The target was a small DUF3343 domain-containing protein from Tissierellia, and the binder was a nanobody. Each effect described here reflects how a computer rated a predicted structure, with neither structures nor binding measured.

Target: MEFDCIITFDTMSYVLKFEKVLKQNNIKVQLKPVPREFSSSCGTCGAIYSEDLEKALSICKSEKIRYDEIFQLNK

Starting nanobody: QVQLQESGGGLVQAGGSLRLSCAASGSTSSIIAMGWYRQAPGKEREFVAGINSGGRINYADSVKGRFTISRDNAKNTVYLQMNSLKPEDTAVYYCAVRTLGGRLGRLRSPESYDYWGQGTQVTVSS

Predicted starting complex, target first:
């Protein structure tokens, strides 16, 4: 099963905190370069499964992690 | 299942200020972003400002430094403080929300907002 959702961030420190906290909560996440078709202030994004999106956003809210945009990767 | 009520519009002289409010009711637990759009006569609806559940804020370039968006999570209400108003800010201002089960996309993209208010008129006289 491939990651199908990416979350972008304004800074590298937010994307690193995102990865750390999701791993601490046993949520699978991979840092990847932001795909060329999407713009972002930070060139790195977090890739997750869309089924984990609700939990991931709840964690961003509670941990005060500012995410920028969310994109679904279509095939 | 989300209803939006805008308030705070009106007539103001150039250089003046107005504060818009948008209260959300209904199925509000799923709201992940709230924003403001505006539409002037003869123009397309344009993004003004938005805030997501992570606290990320975006402004249109034309309003940066003059407008401030804020959110009261307890009241499910978003505010738009508009300072240093110009005649070109004259428009109907619409509140919009994005919910978790809806479309995903850019905070600036109107397609990513599932529910829209009826709008409030802001008129800035020279």
């Amino acid at each position: 099963m491939e990651f199908d959702c990416i979350i972008t961030f304004d800074t590298m420190s937010y994307v690193l905190k995102f990865e750390k906290v999701l791993k601490q909560n046993n949520i699978k996440v991979q840092l990847k370069p932001v795909p060329r078709e999407f713009s972002s202030s930070c060139g790195t994004c977090g890739a997750i499964y869309s089924e984990d999106l609700e939990k991931a956003l709840s964690i961003c809210k509670s941990e005060k992690i500012r995410y920028d945009e969310i994109f679904q990767l279509n095939k | 299942q989300v209803q939006l009520q805008e308030s705070g519009g009106g007539l103001v002289q150039a250089g003046g200020s107005l504060r818009l409010s948008c209260a959300a009711s209904g199925s509000t637990s799923s709201i992940i972003a709230m924003g403001w759009y505006r539409q002037a006569p003869g123009k397309e609806r344009e993004f003004v400002a938005g805030i997501n559940s992570g606290g990320r804020i975006n402004y249109a370039d034309s309003v940066k430094g003059r407008f401030t968006i804020s959110r009261d999570n307890a009241k499910n209400t978003v505010y738009l403080q508009m300072n240093s108003l110009k005649p070109e800010d004259t428009a109907v201002y619409y509140c919009a929300v994005r919910t978790l089960g809806g479309r995903l996309g850019r905070l600036r993209s109107p397609e990513s907002y599932d529910y829209w208010g009826q709008g409030t008129q802001v008129t800035v006289s020279s």

The site on the target combined a helix bearing Leu53, Glu54, Leu57 and Lys61 with a stretch from Arg66 to Gln72, mostly strand, and nearby Asp10. Numbering runs sequentially along each chain, not by an antibody scheme. Substitutions are always in the binder, and the residues they touch are the target's.

The first mutant changed asparagine 58 to aspartate, leucine 100 to isoleucine and arginine 103 to methionine. Originally, position 58 grazed Asp68, position 100 rested on Leu53 and Glu54, and position 103 had no steady partner. Predicted binding rose sharply, making this the current lead. The isoleucine kept both contacts, the methionine brushed Lys75 and the aspartate touched nothing steadily. The binder's Gly54 and Gly55 gained backbone hydrogen bonds to Tyr67 and Arg66, which may have helped, though no one substitution could be credited.

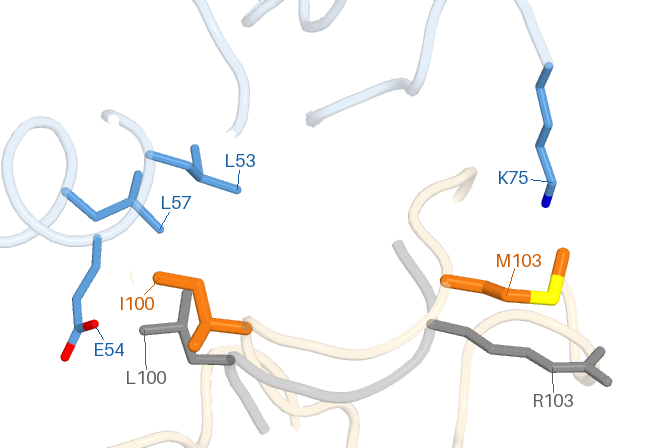
Leucine 100 to isoleucine and arginine 103 to methionine near Leu53, Glu54 and Lys75, with old side chains gray, new ones orange and target residues blue. In every panel, a dashed line is a polar contact in that particular model; the text counts only contacts that most of the models share.

Next came asparagine 52 to histidine, serine 53 to aspartate and arginine 56 to serine, all in CDR2. The asparagine had hydrogen-bonded to Asp68's backbone and the serine to Tyr67, while the arginine formed salt bridges with Asp68 and Glu69. The mutant showed far poorer predicted binding and could not be placed reliably. Losing a positive charge beside two acids was one plausible cause.

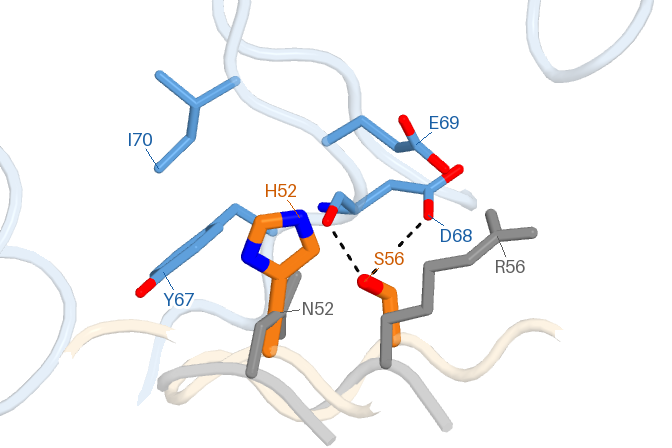
Arginine 56 to serine and asparagine 52 to histidine near Tyr67, Asp68 and Glu69.

Isoleucine 32 to leucine altered a CDR1 contact with Leu57, while serine 53 to glutamate replaced the Tyr67 hydrogen-bond partner. Together they weakened the modelled interaction. The leucine only skimmed Leu57 and Tyr67, and the glutamate Lys61 and Tyr67, suggesting a looser fit.

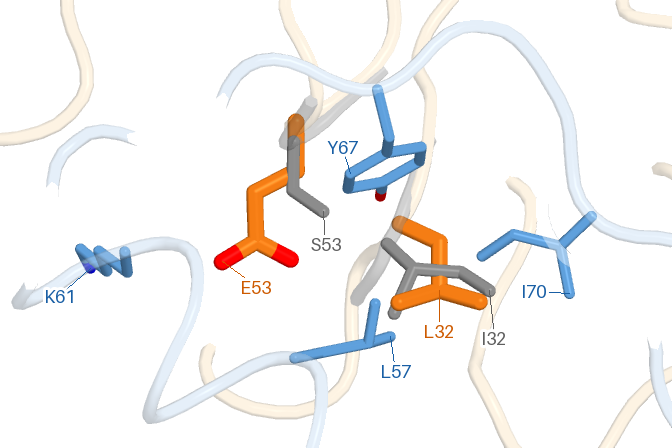
Isoleucine 32 to leucine and serine 53 to glutamate near Leu57, Lys61 and Tyr67.

Another mutant combined asparagine 52 to tyrosine, leucine 104 to histidine and glycine 105 to isoleucine. The asparagine had touched Tyr67 and Asp68, the leucine lay against Leu53 and Ile70 through Gln72, and the glycine paired backbones with Ile70. Computed binding dropped steeply, leaving no trustworthy pose. Added bulk may have crowded the strand.

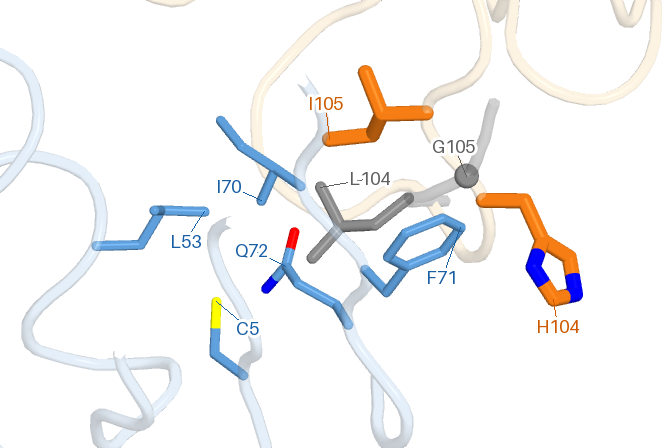
Leucine 104 to histidine and glycine 105 to isoleucine near Leu53, Ile70 and Phe71.

Serine 53 to aspartate was then paired with leucine 104 to tyrosine, changing the Tyr67 partner and the side chain covering Leu53 and Ile70 through Gln72. This mutant showed better predicted binding and became the current lead. The aspartate formed a salt bridge with Lys61 and leaned on Tyr67, while the tyrosine retained Leu53 and Ile70. The new charge pair was a likely contributor, though it was not isolated.

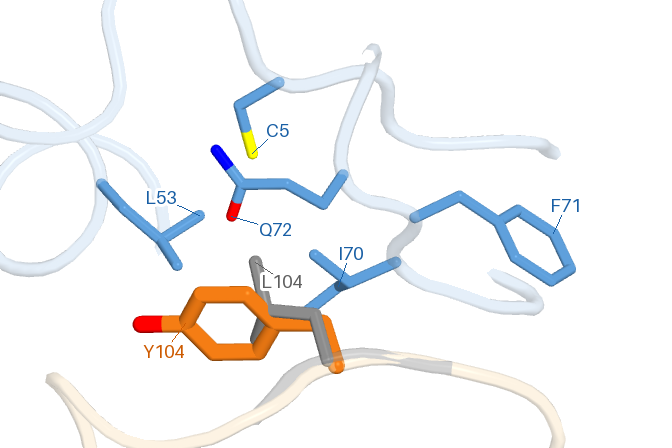
Leucine 104 to tyrosine near Leu53, Ile70, Phe71 and Gln72.

Asparagine 52 to tryptophan, arginine 56 to asparagine and isoleucine 100 to asparagine replaced the partners of Asp68's backbone, the Asp68 and Glu69 acids, and Leu53 and Glu54, respectively. They greatly weakened the predicted interaction, and no dependable pose emerged. Giving up both a charge and a greasy contact probably cost too much.

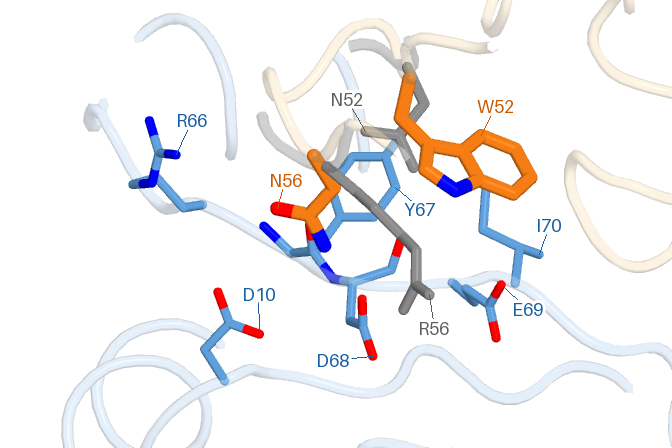
Arginine 56 to asparagine and asparagine 52 to tryptophan, laid onto the earlier design's pose near Tyr67, Asp68 and Glu69.

Aspartate 53 to asparagine, glycine 54 to proline and tyrosine 104 to glutamate came next. The old residues had bridged to Lys61, paired backbones with Tyr67, and covered Leu53 and Ile70. Binding fell heavily in the model, and the placement became uncertain. Proline restricts the backbone and glutamate suits oily surfaces poorly, so either could have compounded the lost charge at 53.

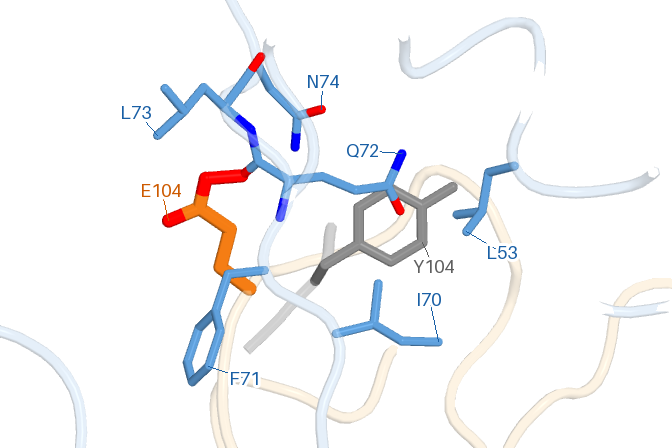
Tyrosine 104 to glutamate near Leu53, Ile70 and Phe71.

Isoleucine 32 to tryptophan, glycine 54 to tyrosine and arginine 56 to asparagine changed the contacts with Leu57, Tyr67's backbone, and Asp68 and Glu69. The mutant showed much poorer computed binding, without a credible pose. Two large rings may have been hard to fit, and the positive charge was gone too.

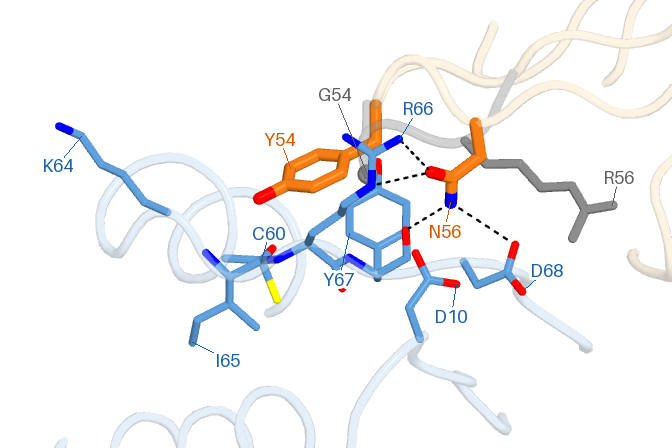
Glycine 54 to tyrosine and arginine 56 to asparagine near Arg66, Tyr67 and Asp68.

Arginine 98 to methionine changed a residue with no steady partner, while tyrosine 104 to leucine reverted the one on Leu53 and Ile70. The pair left the predicted interaction about the same, so the current lead stayed. The methionine found no partner, the leucine touched Ile70 and Gln72, and the binder's Ile32 slipped off Leu57. Position 104 apparently did not need a ring.

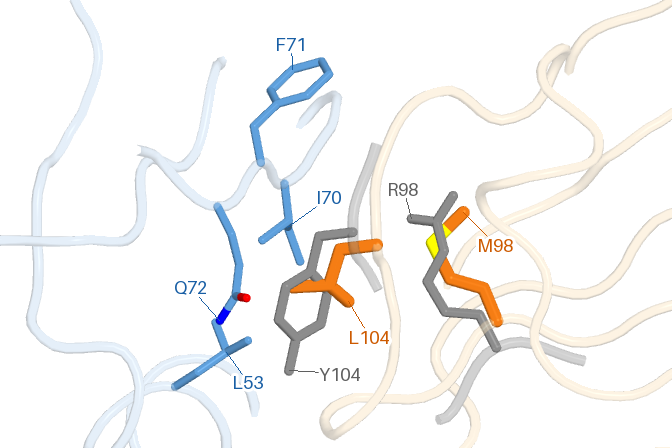
Tyrosine 104 to leucine and arginine 98 to methionine, with Leu53, Ile70 and Gln72.

Asparagine 52 to aspartate, isoleucine 100 to proline and tyrosine 104 to serine altered the bond to Asp68's backbone and two side chains resting on Leu53. Predicted binding plunged, with no reliable docking. An acid near Asp68 and less hydrophobic cover were both plausible causes.

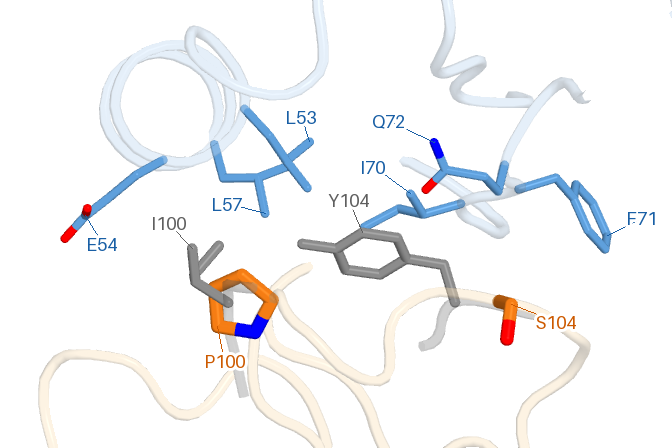
Tyrosine 104 to serine and isoleucine 100 to proline, laid onto the earlier design's pose near Leu53, Glu54 and Ile70.

Isoleucine 32 to phenylalanine and arginine 56 to histidine put rings in place of the Leu57 contact and the bridges to Asp68 and Glu69. This mutant showed far poorer modelled binding and no convincing pose. Histidine, shorter and mostly neutral, was probably a weak stand-in for arginine.

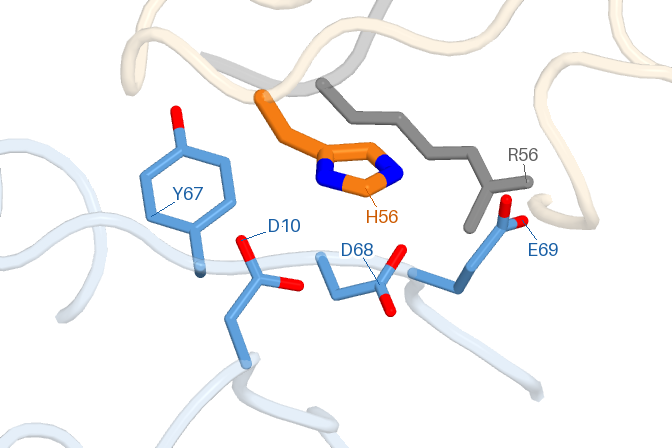
Arginine 56 to histidine near Asp10, Asp68 and Glu69.

Asparagine 52 to leucine, glycine 55 to tyrosine and arginine 56 to lysine changed residues bonded to Asp68's backbone, to Arg66, and to the Asp68 and Glu69 acids. They weakened the computed interaction considerably. The lysine kept both salt bridges, but the leucine and tyrosine merely lay against Tyr67 and Arg66, and the binder's Arg106 lost its bridge to Glu69. Keeping the charge at 56 seemingly could not offset the lost polar bonds.

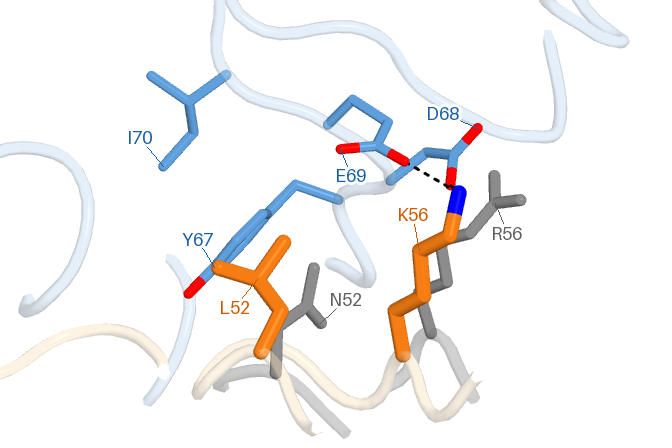
Arginine 56 to lysine and asparagine 52 to leucine near Tyr67, Asp68 and Glu69.

Glycine 54 to glutamine and glycine 55 to serine, at the backbone links to Tyr67 and Arg66, accompanied isoleucine 100 to valine over Leu53 and Glu54. Predicted binding dropped sharply, and the pose was unresolved. The CDR2 turn may have needed backbone angles that glycine reaches most easily.

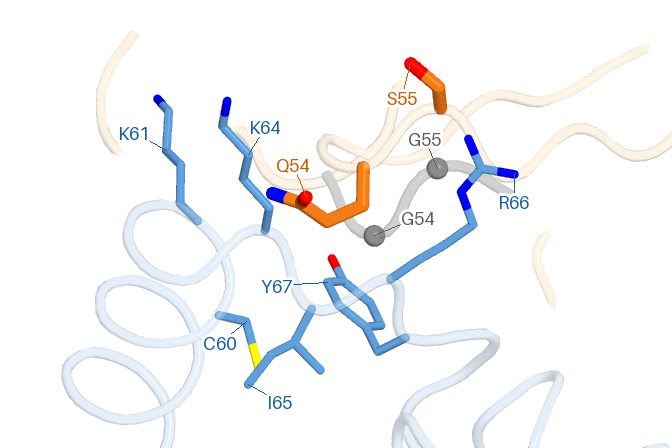
Glycine 54 to glutamine and glycine 55 to serine near Lys61, Arg66 and Tyr67.

Arginine 98 to methionine and tyrosine 104 to leucine returned, now with glycine 105 to serine. Position 98 had no steady partner, 104 covered Leu53 and Ile70, and 105 paired backbones with Ile70. The mutant showed better predicted binding and became the current lead. The serine kept that pairing and also nestled against Ile70, which the leucine now only grazed. The binder's Ile100 reached Leu57 and its Arg56 bridged to Asp10, while its Asn52 switched to Tyr67's backbone and its Gly54 and Gly55 lost their bonds. Since the other two substitutions had been neutral together, the serine appeared to make the difference.

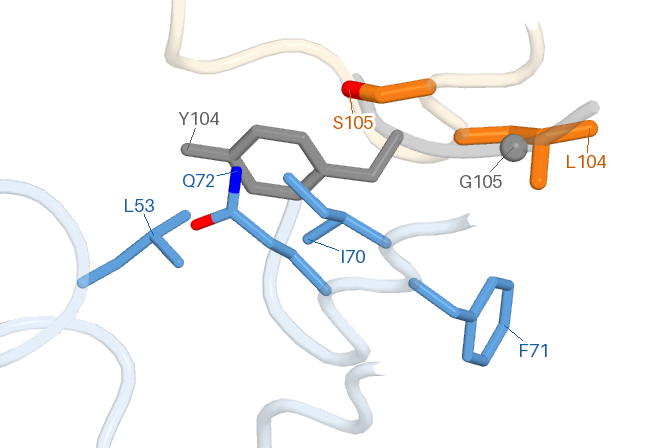
Tyrosine 104 to leucine and glycine 105 to serine near Leu53, Ile70 and Gln72.

Arginine 56 to glutamate, methionine 103 to serine and serine 105 to tyrosine followed. The arginine had bridged to Asp10 and Asp68, the methionine touched Phe71, Gln72 and Lys75, and the serine held Ile70. These substitutions greatly weakened the modelled interaction. Backbone pairing at 103 and 105 survived, but the Phe71 contact vanished and the glutamate sat close to both aspartates, probably repelling them.

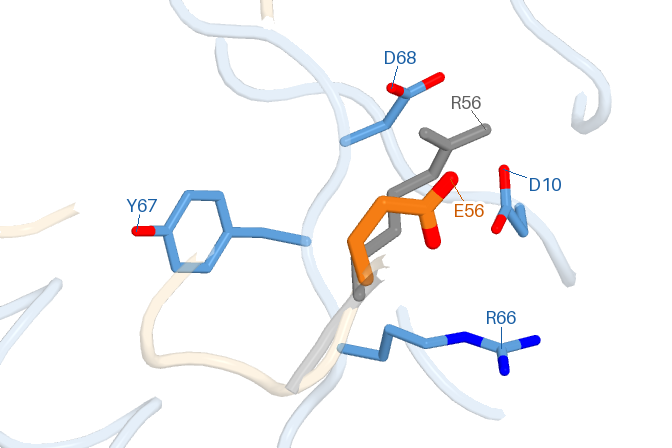
Arginine 56 to glutamate near Asp10, Tyr67 and Asp68.

Asparagine 52 to methionine, isoleucine 100 to tryptophan and leucine 104 to methionine replaced a hydrogen bond to Tyr67's backbone, a fit against Leu53, Glu54 and Leu57, and a light touch on Ile70. Computed binding fell steeply, with no secure pose. The lost polar side chain or the tryptophan's bulk could have been responsible.

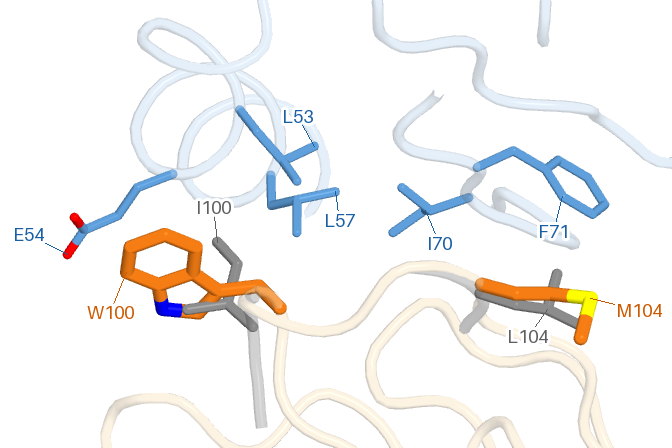
Isoleucine 100 to tryptophan and leucine 104 to methionine near Leu53, Leu57 and Ile70.

The best design overall, predicted to bind far better than the start, carried Asp53, Asp58, Met98, Ile100, Met103 and Ser105, with leucine restored at 104.

Its sequence: QVQLQESGGGLVQAGGSLRLSCAASGSTSSIIAMGWYRQAPGKEREFVAGINDGGRIDYADSVKGRFTISRDNAKNTVYLQMNSLKPEDTAVYYCAVMTIGGMLSRLRSPESYDYWGQGTQVTVSS

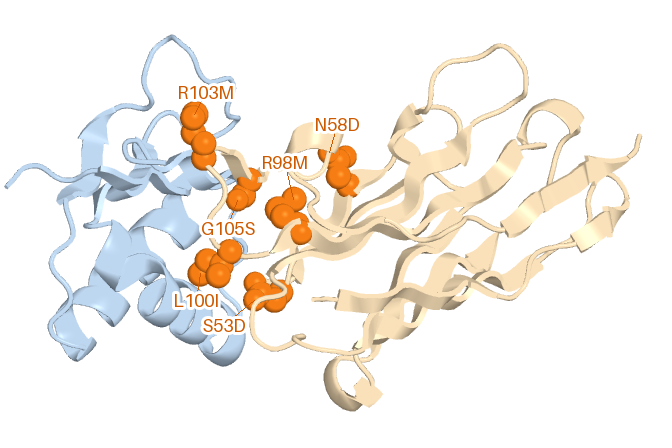
The final complex, with the target pale blue, the binder pale orange and side chains that differ from the start as orange spheres.

For this target, the predictions favored polar recognition beside hydrophobic cover. In CDR2, that meant the binder's Arg56 facing the target's Asp10 and Asp68, a compact asparagine at 52 bonding to the target's backbone, and an aspartate at 53, which ended up hydrogen-bonded to Tyr67. Isoleucines at binder positions 32 and 100 covered the target's helical leucines. In CDR3, Met103 and a small Ser105 paired backbones with the target's Gln72 and Ile70, the methionine also covering Phe71, while Arg106 bridged to Glu69. Position 104 accepted leucine or tyrosine.

The predictions argued against an acid at 56, large rings at 32 or 100, and replacing Asn52, Arg56, Gly54 or Gly55. Those substitutions always came with others, so their individual costs remained inferences.